User: How does this starting nanobody sit on its target, a type II toxin-antitoxin system HicA family toxin from Nitrosomonadales?

Target: MKYCSCKEINALVKALVREGWSFCRGGKHGKLLEPSGKIVLTVPSSPSDHRAFLNFKRDVRHVLSSLAM

Nanobody: QVQLVETGGGLVQAGGSLRLSCATSGFTSDFLSRGWYRQAPGKERELVASILSGGITNYADSVKGRFTISRDNAKNTISLEMNSLKPDDTAVYYCNINDLDRPTEENWGQGTQVTVSS

Here is the predicted structure of the unmutated complex.
């Protein structure tokens, strides 16, 4: 487990990093930066809320929609 | 069941062109990315080109300006147009989909051989 203890979030982050997104860990949370440098996502390290994957997925959709505009 | 079928590989002379196609089925429309990877003998599988949800494209540096990825949503296909081919492009090319709803599932085609002779 490299980015997040939630396996689904971890798999999404791994896929985005493979596609050229940047990950860095500053402070208590990870940050995921898309290749154009415009938008940063916060990546939870050890989420306790069972809805964490749903929330992260919605954040990813929002970023991808914003970049396509 | 997700299914991915690659076609269009073959043998071509250096400087030539090929067009790969990947027929996809069994997906909802909610994916993170679709794309092409390749693996040469003795090497790791590497990204060639991808389209993210929303249409953003991404290319490996080694293929920029020579390869073009495209999609046809009506036919559920993604394609890779490969121009100015070099012997170093010789590999098995795999279609890949990253599912946004089921991101831990691996979705790869069986691969299609591309061989570029000098």
């Amino acid at each position: 487990m490299k980015y997040c203890s939630c396996k689904e979030i971890n798999a999404l982050v791994k896929a985005l990093v493979r596609e050229g997104w940047s990950f860095c860990r500053g402070g208590k949370h990870g940050k995921l930066l898309e290749p154009s440098g415009k938008i940063v996502l916060t990546v939870p390290s050890s989420p306790s809320d069972h809805r964490a994957f749903l929330n992260f997925k919605r954040d990813v959709r929002h970023v991808l929609s914003s970049l396509a505009m | 069941q997700v299914q991915l079928v690659e076609t269009g590989g073959g043998l071509v002379q250096a400087g030539g062109s090929l067009r790969l196609s990947c027929a996809t089925s069994g997906f909802t429309s909610d994916f993170l990315s679709r794309g092409w990877y390749r693996q040469a003998p003795g090497k790791e599988r590497e990204l060639v080109a991808s389209i993210l949800s929303g249409g953003i494209t991404n290319y490996a540096d080694s293929v920029k300006g020579r390869f073009t990825i495209s999609r046809d949503n009506a036919k559920n296909t993604i394609s890779l147009e490969m121009n100015s081919l070099k012997p170093d492009d010789t590999a098995v090319y795999y279609c890949n989909i990253n599912d946004l709803d089921r991101p831990t599932e691996e979705n790869w085609g069986q691969g299609t051989q591309v061989t570029v002779s000098s």

Model: Nothing here is measured: structures and binding effects are all model predictions. Numbering is sequential along each chain, not an antibody scheme.

The binder lies against the target's helices. In CDR3, L100 and P103 pack around target L12, while D101, like CDR1's D30, pairs with target R61. Binder S33, S50 and N58 hydrogen-bond to target E19, and CDR2 reaches target L64 and L67. Each round alters the working design, the best so far.

User: Binder D101 forms salt bridges with target K57 and R61, and P103 packs against target E8, A11, L12 and F53. Would you expect D to Y at position 101 and P to A at position 103 to loosen the hold?

Model: Yes, the predicted hold loosens greatly, and no reliable pose emerges. Losing both charge pairing and proline's rigidity may be responsible. The starting design stays.

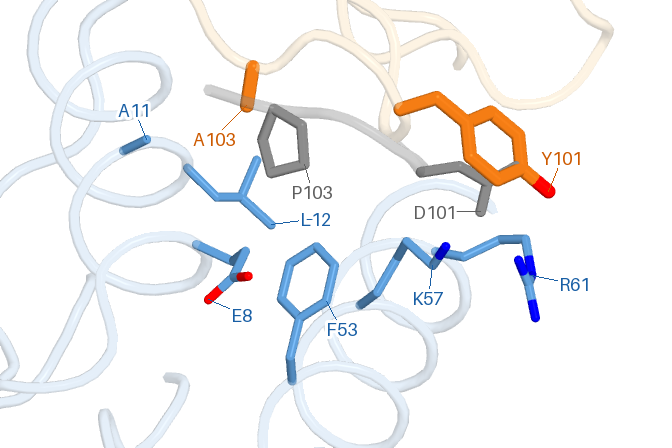
D to Y at position 101 and P to A at position 103 near target F53, K57 and R61, with old side chains gray, new ones orange and target residues blue. These views use one predicted model apiece and draw its polar contacts as dashes; the text goes by what most predictions agree on, which may be fewer bonds.

User: Binder S53 grazes target L64, N98 contacts target A15 and R18, and T104 rests on target K7 and E8. How would S to D at position 53, N to Q at position 98 and T to N at position 104 affect binding?

Model: They are predicted to strengthen it, and all carry forward. D53 and Q98 keep the same partners and N104 only brushes the target, so the contacts don't explain the gain.

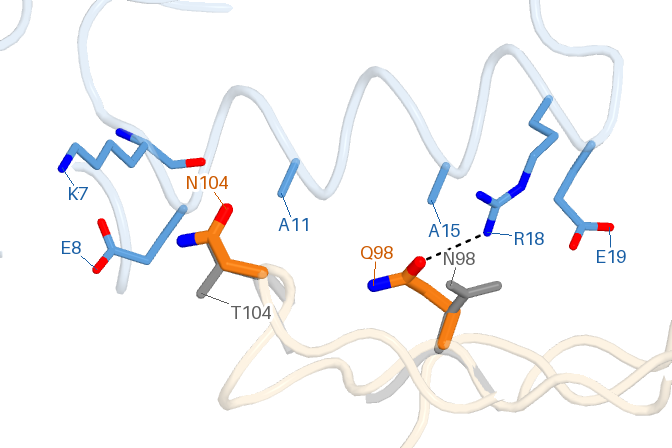
N to Q at position 98 and T to N at position 104, near target E8, A15 and R18.

User: Binder I56 touches target L67, and L100 touches target L12, K57 and R61. Say we engineer I to V at position 56 and L to R at position 100. Gain, loss or no real change?

Model: A large predicted loss, so both are dropped. V56 still meets L67, but R100 leaves L12 and sits near target R61, which loses its bridge to binder D101. Repulsion between the arginines is plausible.

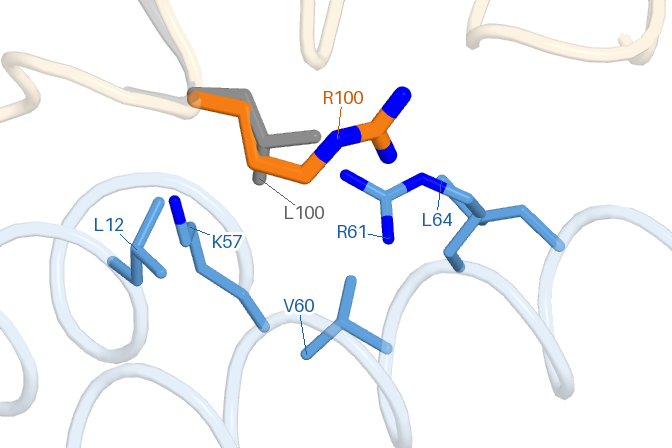
L to R at position 100, near target K57 and R61.

User: Binder P103 fills the patch at target L12 and F53, while N104 skims target K7, E8 and A11. Tell me plainly whether P to E at position 103 with N to R at position 104 helps or harms.

Model: It badly harms predicted binding, leaving no trustworthy pose. Glutamate probably suits that largely nonpolar patch poorly.

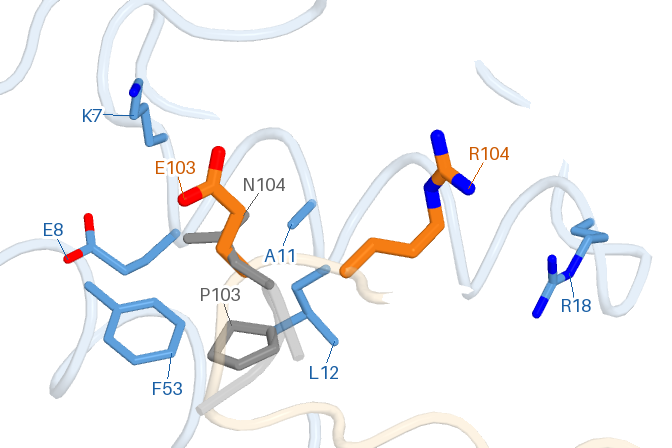
P to E at position 103 and N to R at position 104, near target E8, L12 and F53.

User: With binder I56 on target L67 and N104 skimming target E8, would I to S at position 56 and N to Y at position 104 loosen the hold?

Model: Yes, in the model. Y104 packs on E8 and binder L32 gains target L64, but S56 has no stable contact. Serine may be too small and polar to cover L67.

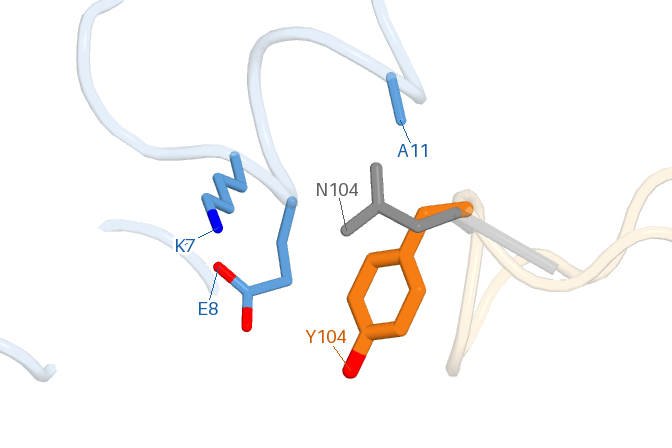
N to Y at position 104, near target K7, E8 and A11.

User: Binder L100, D101 and P103 cover target L12, F53, K57 and R61. What about L to W at position 100, D to V at position 101 and P to Y at position 103?

Model: Predicted binding weakens sharply, with no dependable pose. Added bulk and a lost charge could both contribute.

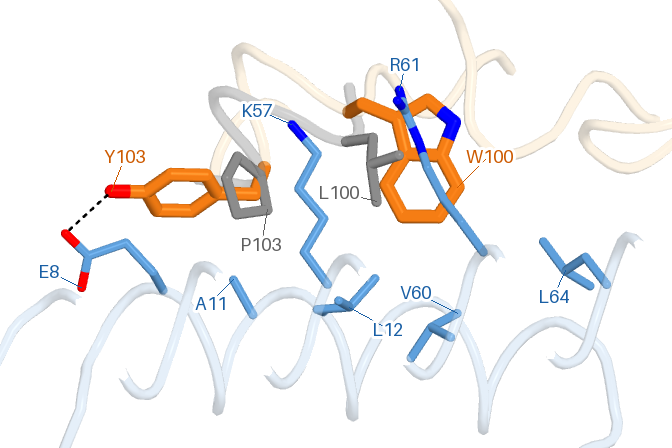
L to W at position 100 and P to Y at position 103, near target L12, K57 and R61.

User: Binder G54 grazes target A68, D99 grazes target L12, and L100 packs on target L12, K57 and R61. Gain or loss from G to L at position 54, D to T at position 99 and L to I at position 100?

Model: A predicted loss. L54 gains packing on target L64 and A68, but binder L52 loses L64, and neither T99 nor I100 holds L12. Rearranged packing may cost more than it adds.

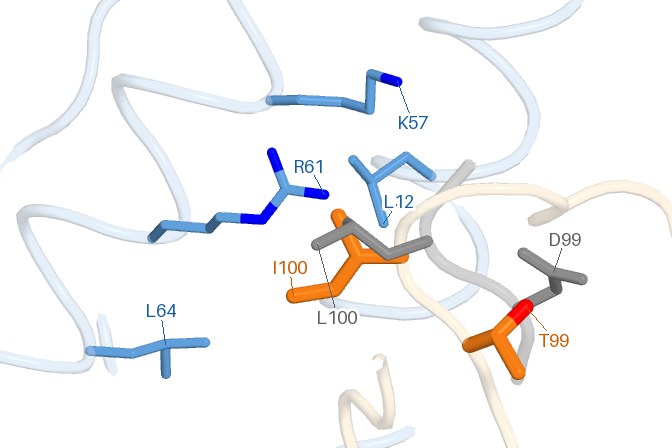
D to T at position 99 and L to I at position 100, near target L12 and K57.

User: Binder L52 now touches target E19, W21 and L64, and D53 brushes L64. Does L to I at position 52 with D to I at position 53 help or harm?

Model: It harms, by prediction. I53 packs on L64, while I52 keeps E19 and L64 but loses W21. Branching beside the backbone may fit this loop poorly.

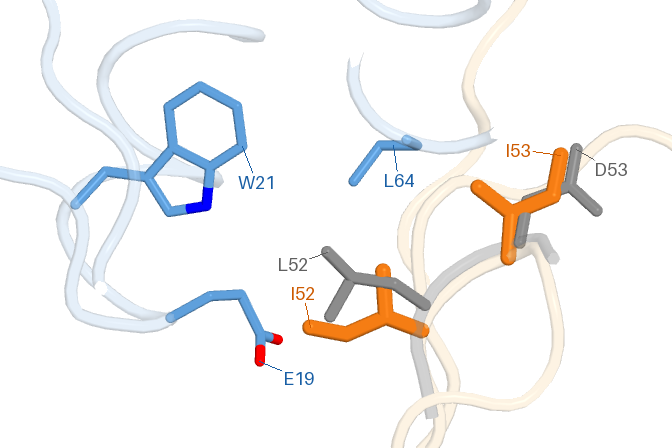
L to I at position 52 and D to I at position 53, near target W21 and L64.

User: Binder D53 brushes target L64, and L100 meets target L12, K57 and R61. Would D to M at position 53 and L to Y at position 100 loosen the hold?

Model: No, the predicted hold tightens, and both join the working design. M53 packs on R61 and L64. Y100 lies against K57 and R61 and hydrogen-bonds to K57's backbone. Binder L47 picks up target E19. The added packing seems to outweigh binder D101 losing R61.

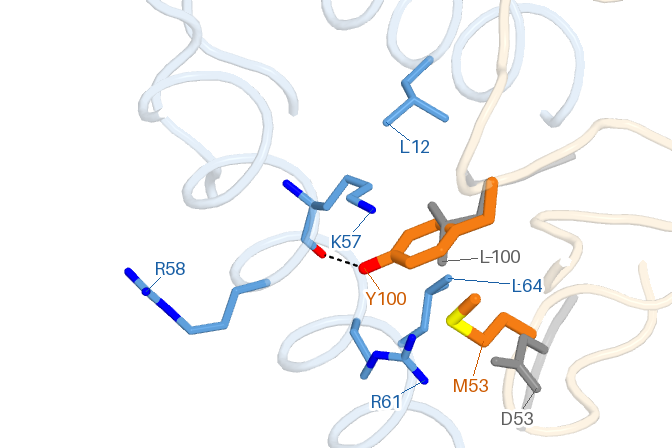
D to M at position 53 and L to Y at position 100, near target K57, R61 and L64.

User: Binder L52 rests on target E19, and P103 on target E8, A11, L12 and F53. How would L to R at position 52 and P to V at position 103 affect the interaction?

Model: They are predicted to weaken it greatly. R52 shifts to target P35 and a salt bridge with target E34, while V103 keeps proline's partners. The contacts leave the cause unclear, though proline's stiffness may matter.

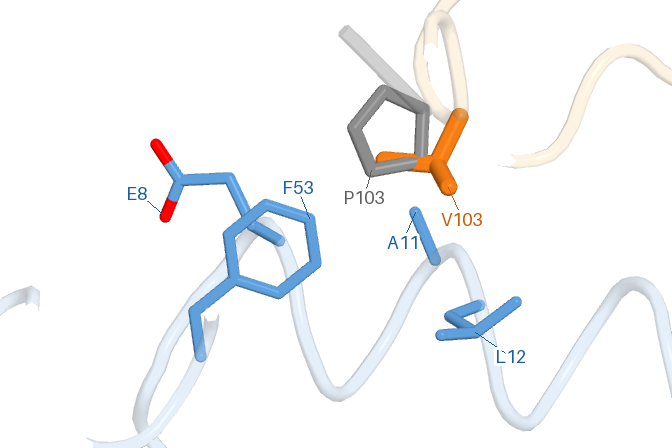
P to V at position 103, near target L12 and F53.

User: Binder L52 touches target E19, and N96 grazes target R18. Say we make L to G at position 52 and N to E at position 96. Gain or loss?

Model: No real predicted change, so neither is kept. G52 loses contact, and E96 pairs with R18 but sits near the like-charged E19. These effects may cancel.

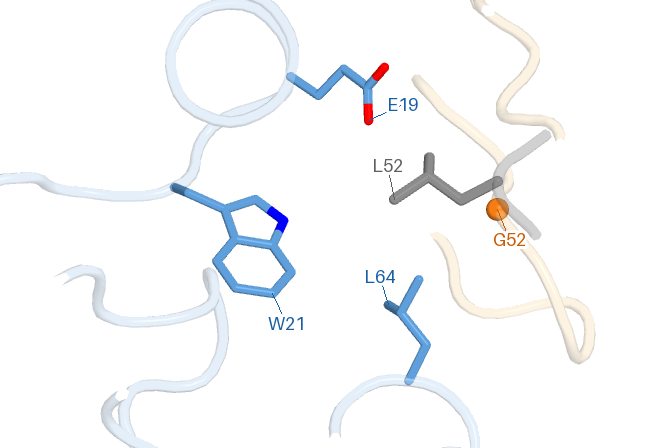
L to G at position 52, near target E19, W21 and L64.

User: Binder L32 touches target L16, Y100 target K57 and R61, and P103 the patch at target F53. Do L to F at position 32, Y to N at position 100 and P to L at position 103 help or harm?

Model: They harm severely in the model, which finds no convincing pose. Disturbing several packing sites together may be too much.

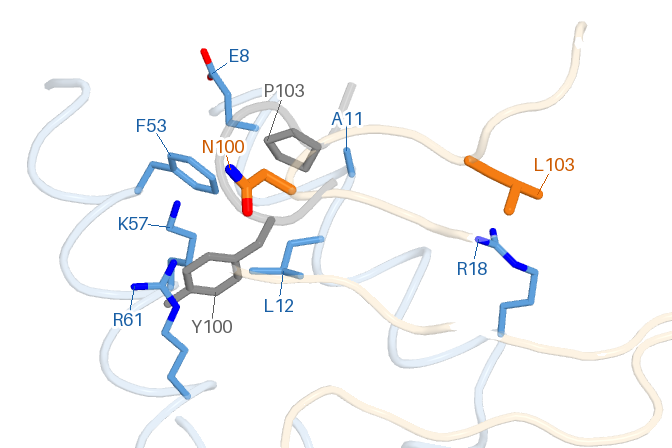
Y to N at position 100 and P to L at position 103, near target F53, K57 and R61.

User: With those same contacts in place, would L to W at position 32, Y to H at position 100 and P to H at position 103 loosen the hold?

Model: Yes, the predicted hold is far looser, with no reliable pose. Histidines may be too polar here, or tryptophan too large.

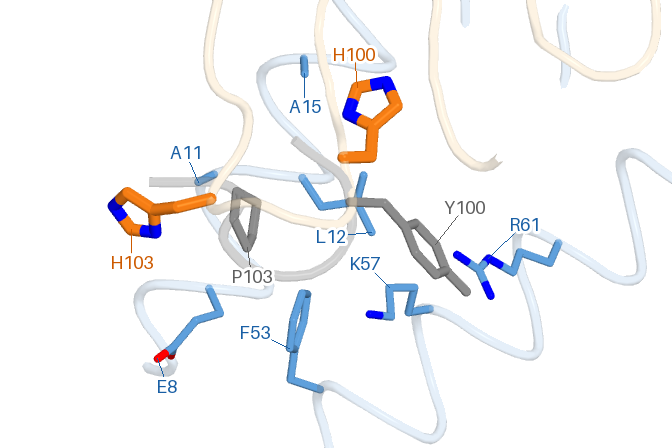
Y to H at position 100 and P to H at position 103, near target L12, F53 and K57.

User: Binder D30 pairs with target R61, and D101 with target K57. What would D to K at position 30 and D to Q at position 101 do?

Model: Predicted binding falls steeply, and the pose becomes uncertain. Removing both acids and adding a lysine probably clashes with this positive surface.

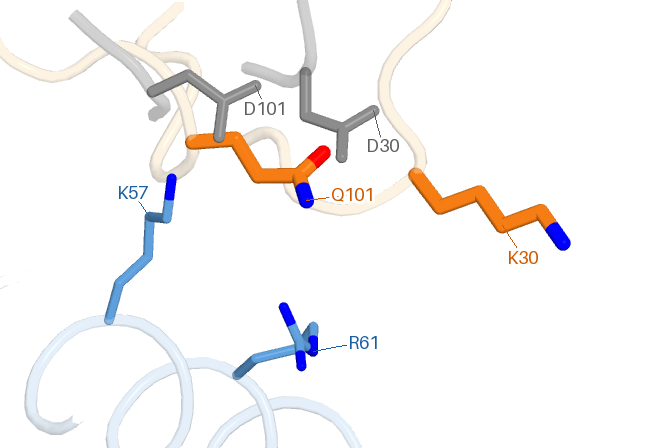
D to K at position 30 and D to Q at position 101, near target K57 and R61.

User: Binder G54 grazes target A68, and Y100 engages target K57 and R61. Gain or loss from G to D at position 54 and Y to V at position 100?

Model: A large predicted loss. D54 hydrogen-bonds to target S65, but V100 retains only packing on K57. Valine is likely too short for the site.

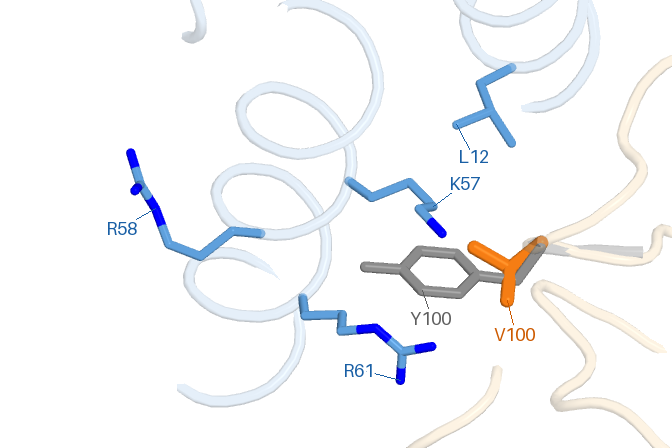
Y to V at position 100, near target K57 and R61.

User: Binder S50 hydrogen-bonds to target E19, and P103 sits against target L12 and F53. Does S to F at position 50 with P to E at position 103 help or harm?

Model: It does great predicted harm, with no credible pose. Phenylalanine cannot supply serine's hydrogen bond, and glutamate again puts charge at a nonpolar patch.

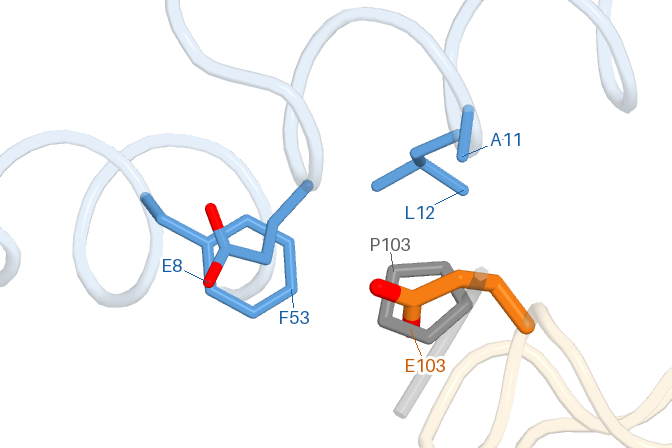
P to E at position 103, near target E8, L12 and F53.

User: Binder F31 has no lasting target contact, while Y100 packs on target K57 and R61 and bonds to K57's backbone. Would F to A at position 31 and Y to F at position 100 loosen the hold?

Model: No, it is predicted to tighten, and both carry forward. F100 gives up the hydrogen bond but adds target L12 and V60, suggesting that a nonpolar ring settles in better. A31 makes no steady contact, though it could contribute indirectly.

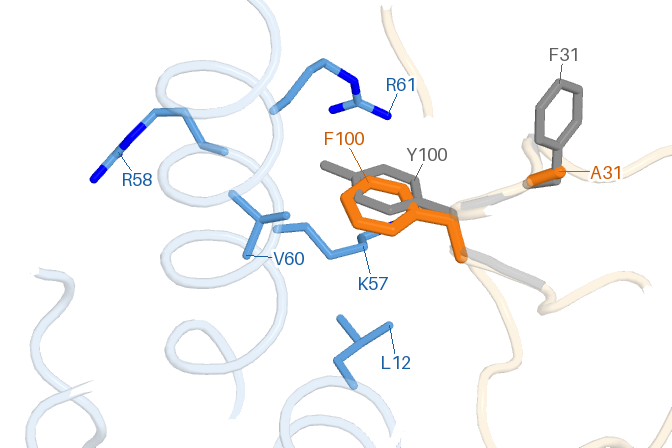
F to A at position 31 and Y to F at position 100, near target L12, K57 and V60.

User: Binder I56 now covers target L67 and A68, and N104 skims target K7, E8 and A11. How would I to Y at position 56 and N to F at position 104 affect binding?

Model: They would weaken it, the model says. F104 packs on those same residues and binder L52 gains target L64, but Y56 loses A68. The contacts don't clearly explain the decline.

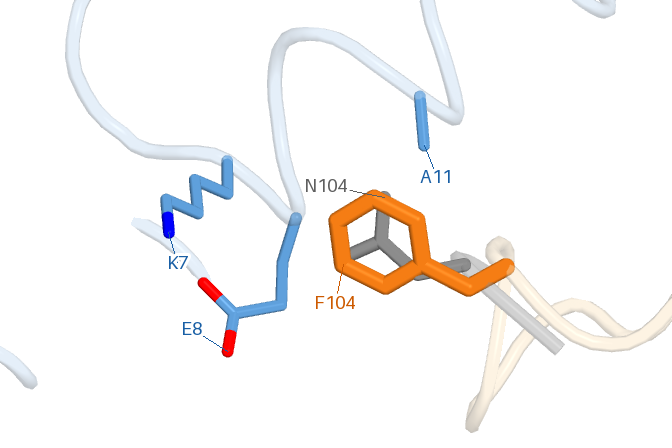
N to F at position 104, near target K7, E8 and A11.

User: Binder L52 touches target E19, and F100 touches target L12, K57, V60 and R61. Gain or loss from L to N at position 52 and F to W at position 100?

Model: A predicted loss. W100 keeps those partners, but N52 only brushes target L64. Binder L47 and S50 lose E19, and I56 loses target A68, perhaps because the binder shifts.

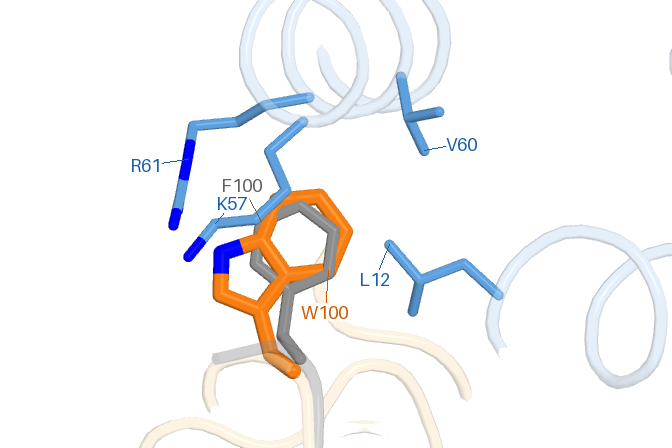
F to W at position 100, near target L12, K57, V60 and R61.

User: Which design is best overall?

Model: The working design with A31, M53, Q98, F100 and N104. Its predicted binding is far better than the start's, with a confidently modelled interface.

Final sequence: QVQLVETGGGLVQAGGSLRLSCATSGFTSDALSRGWYRQAPGKERELVASILMGGITNYADSVKGRFTISRDNAKNTISLEMNSLKPDDTAVYYCNIQDFDRPNEENWGQGTQVTVSS

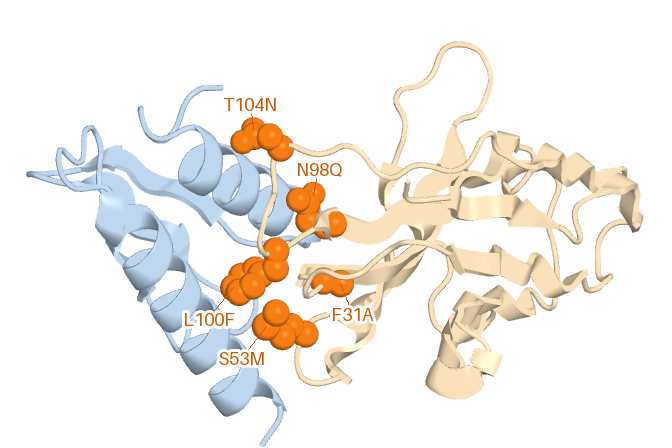
The final complex, with the target pale blue, the binder pale orange and side chains differing from the start as orange spheres.

User: What does this target want from a binder?

Model: The predictions favor nonpolar packing flanked by matched charges. At binder position 100 they favor phenylalanine, spanning target L12 and V60 and the stems of K57 and R61. They favor proline at 103 against target L12 and F53, and acids at 30 and 101 facing target R61 and K57.

Nonpolar binder L32, M53 and I56 cover target L16, L64 and L67. Polar binder S33, S50 and N58 hydrogen-bond to target E19, and Q98 to target R18.

The predictions argue against replacing P103, removing those acids, putting short or positive side chains at 100, or adding aromatic bulk at 104. Every round combines changes, so each position's role remains an inference.